Design review: a three-helix minibinder against an aldehyde-activating protein

The surface covered by the binder was a largely greasy patch, with an exposed tryptophan and several aliphatic side chains, bordered by charged residues and by stretches of open backbone. The target was an aldehyde-activating protein from Pseudomonadota; the sequence may be one domain of it. The binder was a 65-residue minibinder of three helices. Structures and verdicts alike were computed by modelling the interface, not measured, so whether any of these designs really binds is unknown.

Target sequence: MTISTGGCLCGQVSYDLEQESVLSAIHCHCLDCQKSTGSGKATIVAIPEKNLEIRGALKYYSVVGTDGATIERGFCENCGSPIISAAIGPAEWEGIKFIKAGSLDDSSWISVETNIWKSTARHWDEVREELTTFEQNLKV

Starting binder sequence: GSSDHEEAIILILINHLRRQSKRRGFSEKKFKRLAKKFKRRFRKSSKKNKVAAYDIAMEVLEEAA

In the starting model, helix 1 of the binder did most of the work. Its Ile9 and Ile12 lay against the target's Trp93, Ile12 also reached Leu23, Ser24 and Leu138, and Leu11 met Phe134. Binder His16 and Arg19 hydrogen-bonded to the target's backbone at Val22 and Leu23, and Arg19 formed a salt bridge with Glu113. From helix 3, binder Tyr54 covered Leu23, Pro48 and Lys50, while Asp55 paired with Lys50. This was the first template.

1. The first candidate carried A8L and L13E in helix 1, F42V in helix 2 and A53K at the start of helix 3. The combined change seemed to hurt predicted binding, and the template stayed. Before it, binder Ala8 touched Leu138, Leu13 lay on Leu23 and Phe42 rested on Glu92. The model found no settled placement for the variant, so new contacts could not be read. One plausible factor was L13E, which set a charge where a greasy side chain had met Leu23, but the four were never separated.

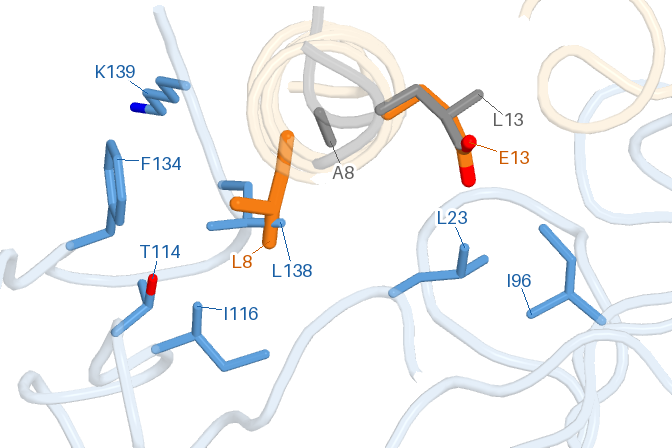
Close-up of A8L and L13E near target residues Leu23, Phe134 and Leu138, with the old side chains in gray, the new ones in orange and the target's residues in blue; the variant is laid onto the earlier design's pose. Here and below, any dashes link polar atoms that lie close in one sampled model; the discussion ignores those that don't recur across predictions.

2. The next candidate made four substitutions along helix 1: E6S, E7V, H16N and R23I. Once they were made, the binder was predicted to grip the target more loosely than the template did, so none was kept. In the template, His16 packed on Leu23 and hydrogen-bonded to the backbone of Val22, Glu7 lay against Val140, and Arg23 covered Glu20. The variant's pose was too uncertain to show what replaced these contacts. Asparagine is smaller than histidine and would probably cover less of Leu23, though the blame could not be assigned.

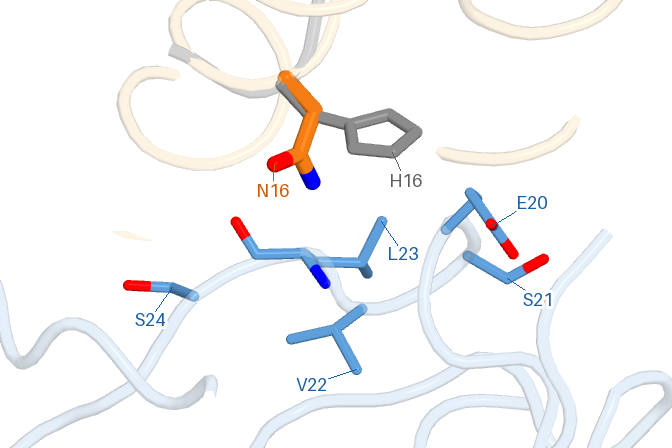
Close-up of H16N beside target residues Val22 and Leu23, with the variant laid onto the earlier design's pose.

3. A single substitution followed, I9H, in the middle of helix 1's contact face. With it in place, affinity for the target would probably decrease, according to the model, and the template was unchanged. Ile9 had packed on the target's Glu92 and Trp93. No reliable pose emerged for His9, so its contacts stayed unknown. A likely reason is polarity: histidine is a less greasy partner for Trp93 than isoleucine.

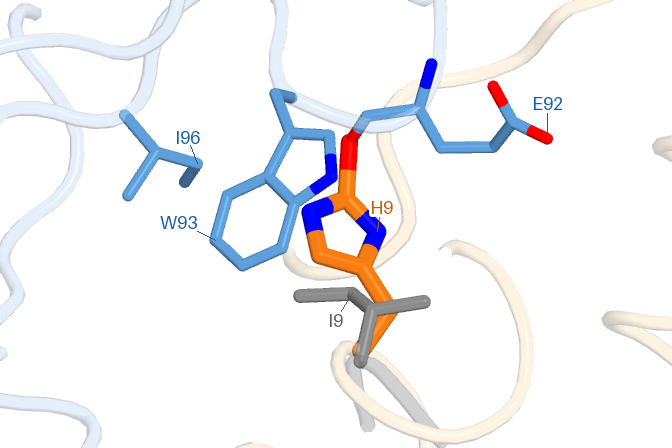
Close-up of I9H facing target residues Glu92 and Trp93.

4. This candidate paired H16Y in helix 1 with Y54F in helix 3. The double change seemed to do almost nothing to predicted binding, and the template was retained. Tyr16 still packed on Leu23 but lost histidine's hydrogen bond to the backbone of Val22. Phe54 kept Leu23 and Pro48 but no longer packed on Lys50. Both new residues were aromatic, which may explain why the greasy contacts survived; the separate effects could have been nil or could have cancelled.

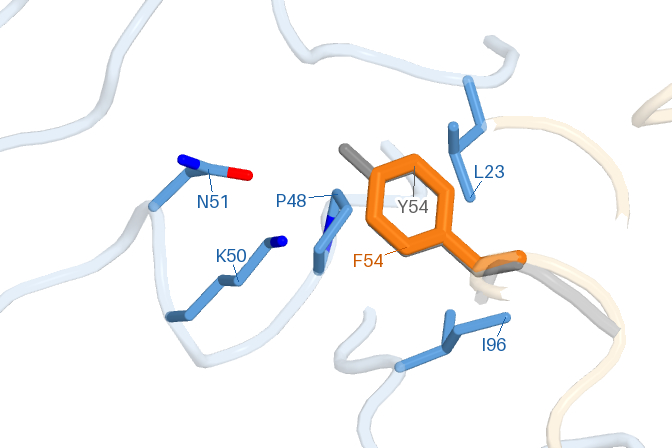
Close-up of Y54F near target residues Leu23, Pro48 and Lys50.

5. Two substitutions came together here: L11F in helix 1 and Y54L in helix 3. Once they were made, the binder was predicted to grip the target more tightly than the template did, and both were carried forward. Where Leu11 had met only Phe134, Phe11 packed on Thr132, Phe134 and Leu138. Leu54 kept Leu23 and Pro48, gave up Lys50 and picked up Ile96. Elsewhere, binder His5 gained a hydrogen bond to Trp93, while binder Glu6 came near the like-charged Glu92. Phenylalanine's larger surface probably helped at position 11, but the pair was not split.

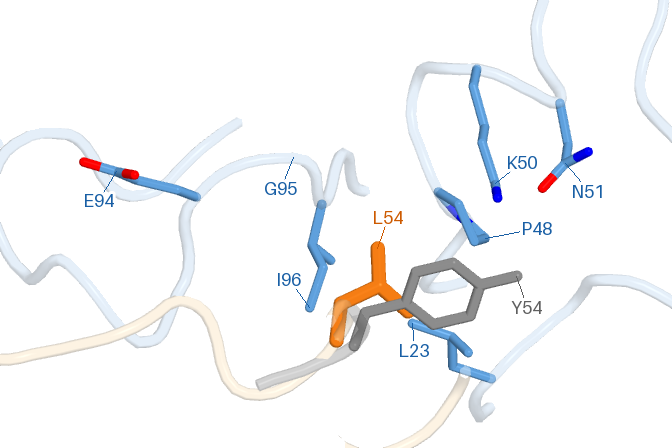
Close-up of Y54L near target residues Leu23, Pro48, Lys50 and Ile96.

6. The new template then received A53P, alone, at the start of helix 3. With this substitution, affinity for the target would probably increase, by the model's estimate, and Pro53 joined the template. Ala53 had only grazed the target's Glu92; Pro53 packed against it. Binder Lys50, in the nearby loop, lost its packing on Ala91. A modest inference is that proline offered more nonpolar surface than alanine.

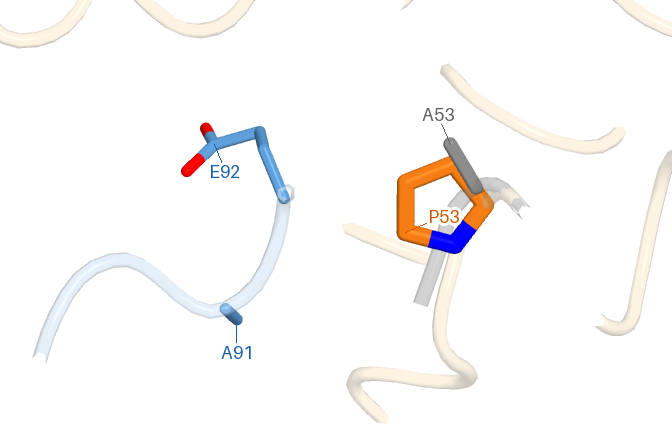
Close-up of A53P beside target residues Ala91 and Glu92.

7. Helix 1 was altered at two points, L13M and R23K. The pair seemed to hurt predicted binding, and neither was kept. Met13 still packed on Leu23, as Leu13 had, while Lys23 made only a light touch on Glu20 where Arg23 had packed. The hydrogen bonds from binder His16 to the backbone of Val22 and from Gln20 to the backbone of Glu20 both disappeared, as did Pro53's packing on Glu92. Binder Val51 gained contact with Ala91 and Glu92. The lost hydrogen bonds may account for the decline, whichever substitution caused it.

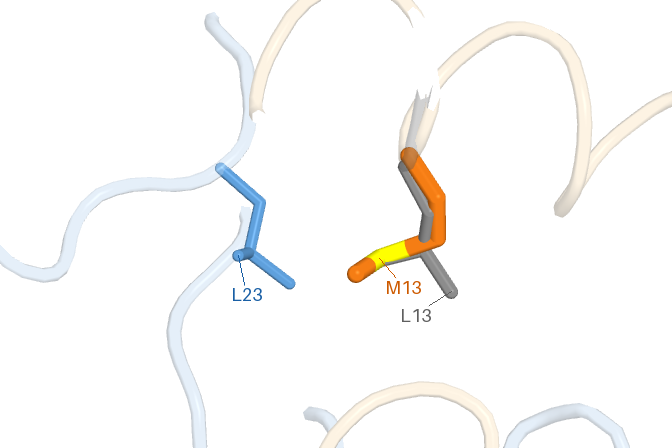
Close-up of L13M against target residue Leu23.

8. Neighboring positions in helix 1 changed next, through N15V and H16L. Once both were made, the binder was predicted to grip the target far more loosely than the template did, and the template held. Asn15 had only brushed Glu113, whereas His16 had packed on Leu23 and hydrogen-bonded to the backbone of Val22. The variant had no dependable pose to inspect. Leucine cannot make histidine's side-chain hydrogen bond, which may have contributed, but N15V remained a possible cause too.

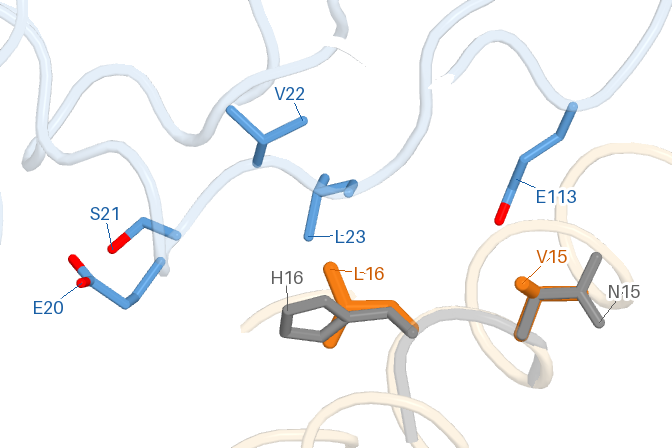
Close-up of N15V and H16L near target residues Val22, Leu23 and Glu113, with the variant laid onto the earlier design's pose.

9. This candidate combined E7Q and H16F, both in helix 1. With the two in place, affinity for the target would probably increase, the model suggested, and both entered the template. Gln7 hydrogen-bonded to the backbone of Val140, where Glu7 had merely packed. Phe16 gave up histidine's hydrogen bond to the backbone of Val22 but packed on both Val22 and Leu23, and binder Arg19 picked up a hydrogen bond to that same backbone. Phenylalanine's broad greasy surface plausibly suited this spot, though E7Q shared any credit.

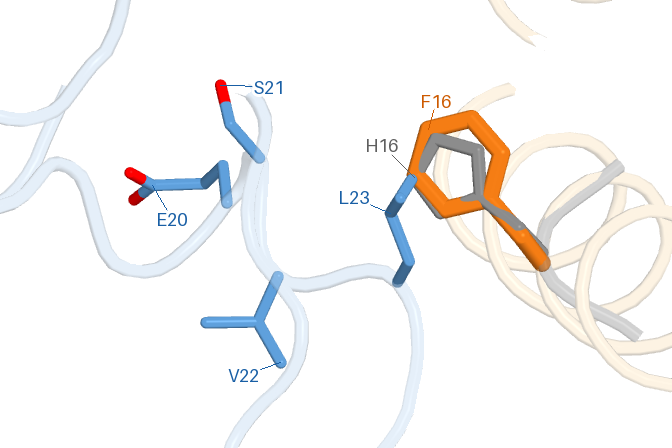
Close-up of H16F beside target residues Val22 and Leu23.

10. Position 9 was revisited with I9V alone. The change seemed to do nothing of note to predicted binding, and the template kept its isoleucine. Val9 packed on Glu92 and Trp93 just as Ile9 had. Small gains appeared elsewhere: binder His5 hydrogen-bonded to Asp67, Ile10 reached Val140 and Ile12 reached Ile26. Valine is slightly smaller but equally nonpolar, which fits the near-neutral result.

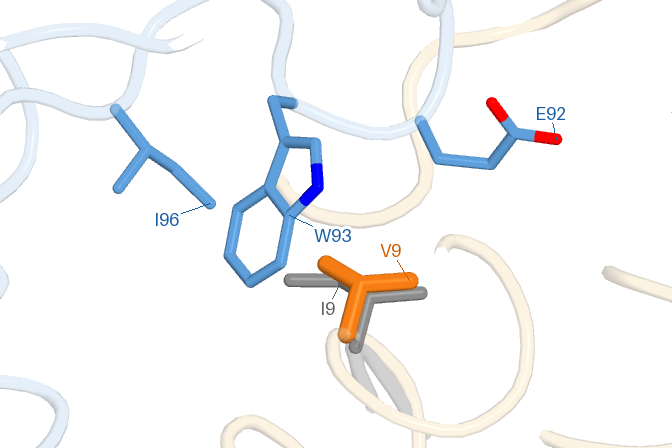
Close-up of I9V against target residues Glu92 and Trp93.

11. H5L, near the start of helix 1, was joined by P53H in helix 3. Once both were made, the binder was predicted to hold the target far more loosely than the template did, so both were dropped. His5 had packed on Pro90, Glu92 and Trp93 and hydrogen-bonded to Trp93; Leu5 kept only the packing on Pro90 and Trp93. His53 still packed on Glu92. Binder Arg23 also lost a hydrogen bond to the backbone of Glu20, and Leu54 lost Ile96. The missing polar contacts may have mattered, but they hardly seem to explain so large a drop.

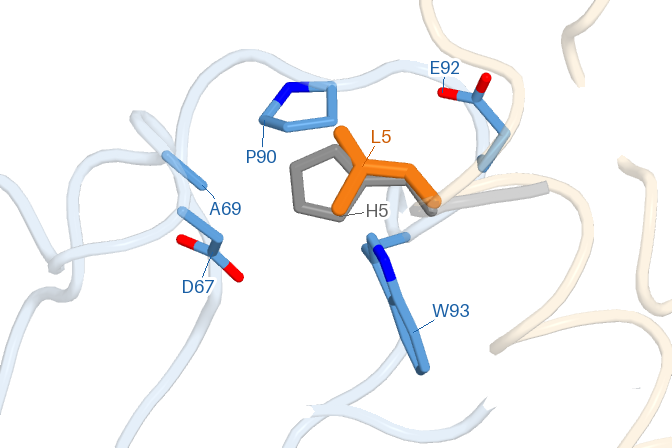
Close-up of H5L near target residues Pro90, Glu92 and Trp93.

12. Three substitutions were made at once: I9V in helix 1, V51A in the loop before helix 3, and L54Y in helix 3. With them in place, affinity for the target would probably increase, in the model's view, and all three were carried forward. Val9 kept its contacts. Ala51 packed on Ala91 and Glu92, where Val51 had made no steady contact. Tyr54 gave up Ile96 but packed on Leu23, Pro48, Lys50 and Asn51 and hydrogen-bonded to Asn51. The gain came despite losing Arg23's hydrogen bond to Glu20's backbone and Pro53's packing on Glu92. Since I9V alone had been neutral, the other two, or the combination, looked the likelier source.

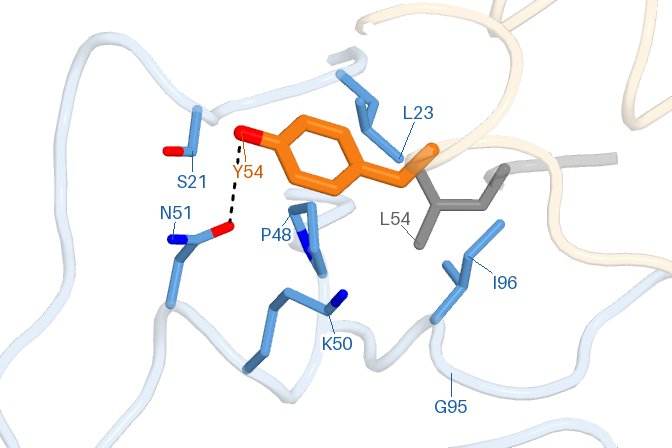
Close-up of L54Y near target residues Leu23, Pro48, Lys50 and Asn51.

13. H5N was then tested by itself. The change seemed to leave predicted binding about where it was, and His5 stayed in the template. Asn5 kept its packing on Pro90, Glu92 and Trp93 and its hydrogen bond to Trp93, but lost both contacts with Asp67. Binder Phe11 also lost Val140, Phe16 lost Val22 and Ala51 lost Glu92. Asparagine's retained polarity may explain why the bond to Trp93 survived.

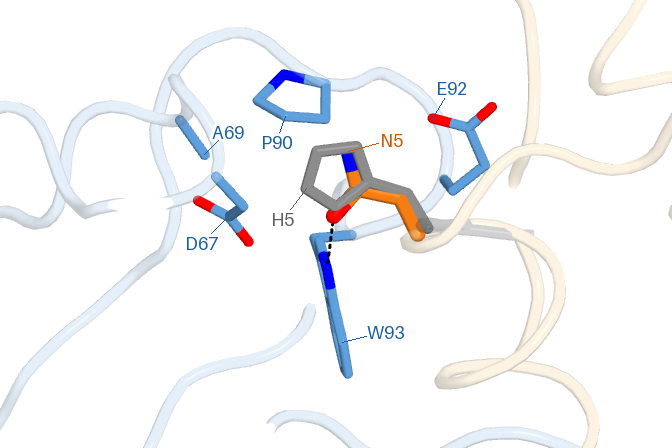
Close-up of H5N near target residues Asp67, Glu92 and Trp93.

14. H5N returned with three partners: D4P beside it in helix 1, and K44R and S46V in helix 2. Once all four were made, the binder was predicted to grip the target more tightly than the template did, and all four were adopted. Asn5 made the same contacts as in the single test. Val46 packed on Glu92 but lost serine's hydrogen bond to it, Pro4 only grazed Leu138, and position 44 had no steady contact before or after. Binder Ser3 gained a hydrogen bond to Glu92, and Gln7 one to the backbone of Val140. These bonds may have helped, but the contacts did not show which substitution was responsible.

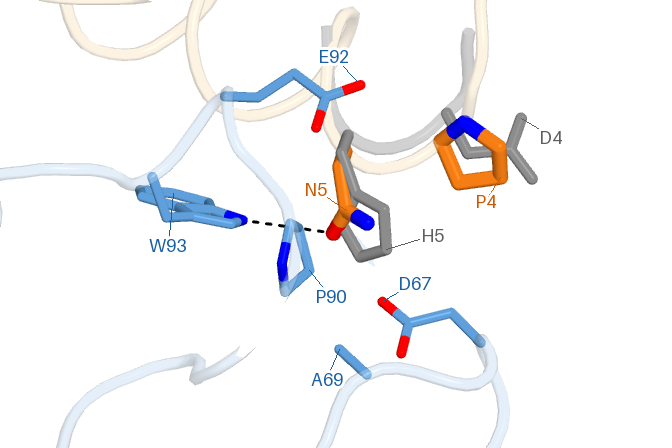
Close-up of D4P and H5N near target residues Asp67, Pro90, Glu92 and Trp93.

15. A lone substitution, F11D, put an acid in the middle of helix 1's greasy face. With it in place, affinity for the target would probably decrease sharply, the model indicated, and Phe11 was kept. Phe11 had packed on Phe134, Leu138 and Val140; Asp11 made no steady contact at all. Binder Asn5 lost Pro90, Gln7 its hydrogen bond to Val140's backbone, and Ala8 its packing on Trp93. A charged side chain is a poor match for so nonpolar a pocket, the likeliest reason for the drop.

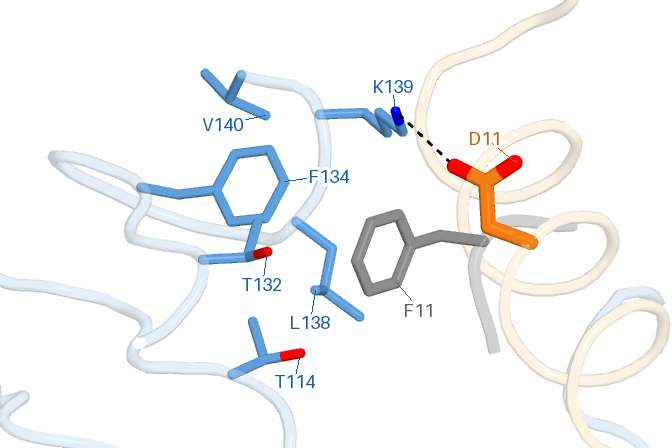
Close-up of F11D near target residues Phe134, Leu138 and Val140.

16. Four substitutions were combined: N5H, E6L and R23E in helix 1, and Y54R in helix 3. Together they seemed to hurt predicted binding badly, and the template stood. His5 regained Asp67, and Leu6 packed on Glu92 in place of a nearby like charge. Against that, Arg54 lost tyrosine's packing on Lys50 and its hydrogen bond to Asn51, and Glu23 lost even arginine's light touch on Glu20. Gln7's hydrogen bond to Val140's backbone went as well. Arginine facing Lys50, and glutamate near Glu20, both risked like-charge repulsion, but no single culprit was isolated.

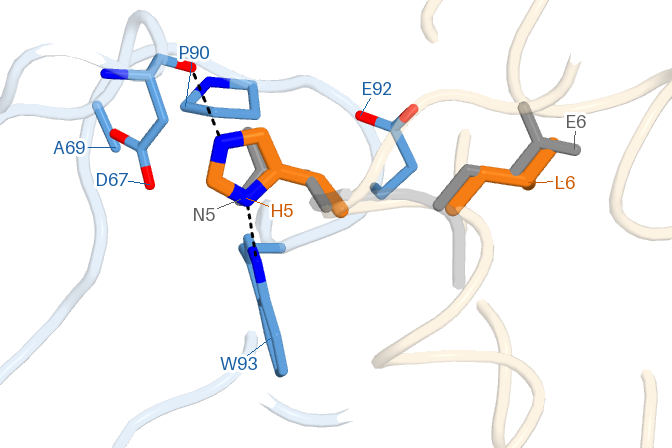
Close-up of N5H and E6L near target residues Asp67, Glu92 and Trp93.

17. N15R was tried alone on helix 1. Once it was made, the binder was predicted to grip the target about as tightly as the template did, and Asn15 was retained. Asn15 had only brushed Glu113; Arg15 brushed Glu113 and Thr132, and no firm contact formed. Arginine's charge could in principle suit Glu113, but so light a touch fits a negligible effect.

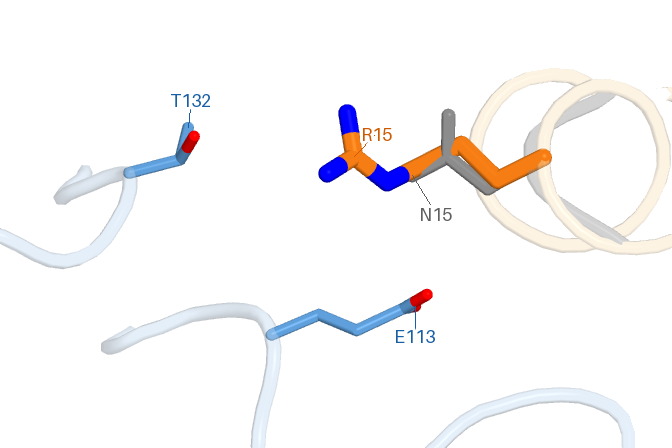
Close-up of N15R near target residues Glu113 and Thr132.

18. This candidate joined V9A and I12T in helix 1 with Y54D in helix 3. With all three in place, affinity for the target would probably fall by a large margin, the model implied, and none was kept. Ala9 held Trp93 but lost Glu92. Thr12 kept Leu23 and Trp93 but lost Ser24, Ile26 and Leu138. Asp54 gained a salt bridge with Lys50 and contact with Ile96, yet gave up Ser21, Leu23 and the hydrogen bond to Asn51. Lost nonpolar surface was the probable common thread, though the shares could not be divided.

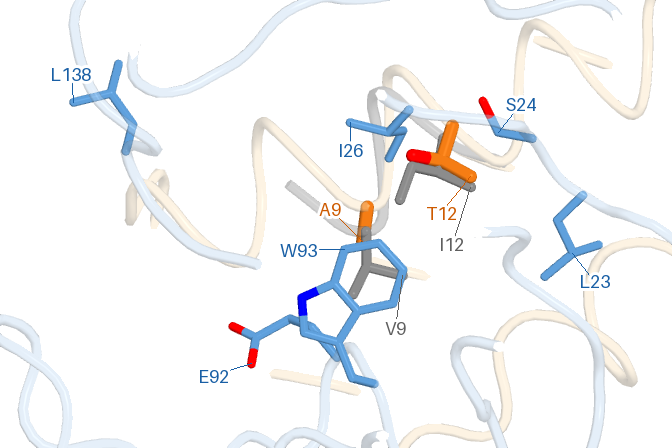
Close-up of V9A and I12T near target residues Leu23, Ile26, Trp93 and Leu138.

19. R19K and Q20L, adjacent in helix 1, were changed together. The pair seemed to make little difference to predicted binding, and the template was left as it was. Lys19 kept the salt bridge with Glu113 but lost arginine's hydrogen bonds to the backbone of Val22 and Leu23. Leu20 gave up a faint touch on Glu20, and binder Phe16 exchanged Ser21 for Val22. The positive charge kept at position 19 may have preserved much of its value.

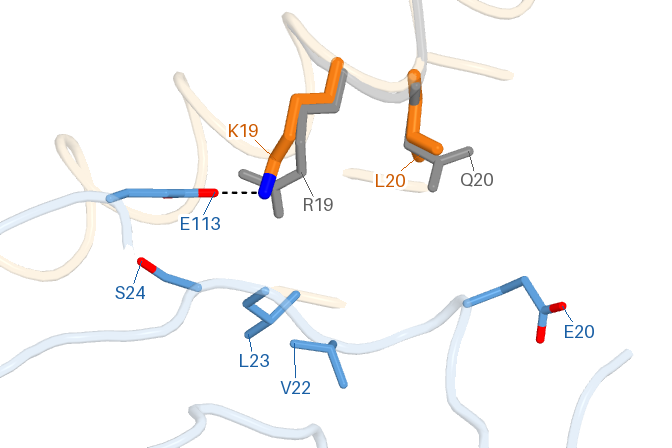
Close-up of R19K and Q20L near target residues Glu20, Val22, Leu23 and Glu113.

The best design overall was the template set by the fourteenth candidate, predicted to bind far better than the starting design.

Final binder sequence: GSSPNEQAVIFILINFLRRQSKRRGFSEKKFKRLAKKFKRRFRRSVKKNKAAPYDIAMEVLEEAA

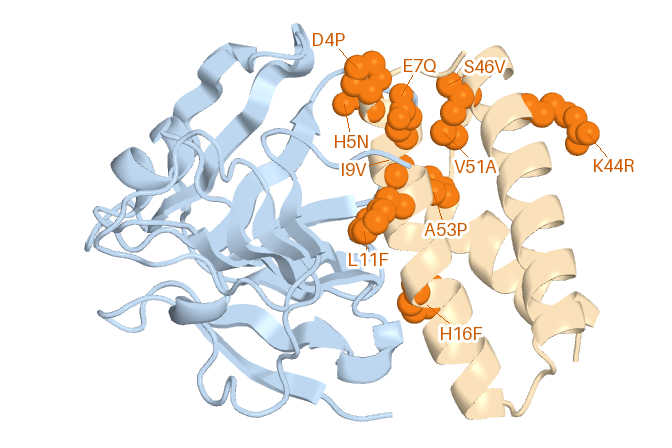
The whole final complex, with the target in pale blue, the binder in pale orange and the side chains that differ from the start shown as orange spheres.

For this target, the predictions favor a first helix with a continuous nonpolar face. Position 11 gave the clearest lesson: phenylalanine sat well against Phe134, Leu138 and Val140, and aspartate there was strongly disfavored. Position 9 should carry a branched aliphatic residue against Trp93; isoleucine and valine were interchangeable, while histidine was disfavored. Leucine at 13 and isoleucine at 12 look worth keeping, although their replacements were tested only in company. At position 16 an aromatic side chain over Leu23 appears suitable, with phenylalanine in the best design, but no substitution there was tested alone.

Around that core, the predictions favor polar groups that reach the rim. Glutamine at 7 can bond to Val140's backbone, asparagine or histidine at 5 can bond to Trp93, and a positive charge at 19 can pair with Glu113. On helix 3, proline at 53 was favored over alanine in a direct test. Tyrosine at 54 covers Leu23, Pro48 and Lys50 and bonds to Asn51; leucine also appeared in an improved design, so tyrosine's advantage is not settled, but both candidates with a charged residue there fared far worse. What to avoid, then, is charge or strong polarity against the greasy center, and smaller side chains that uncover it. Position 15 tolerated arginine and offers little to gain.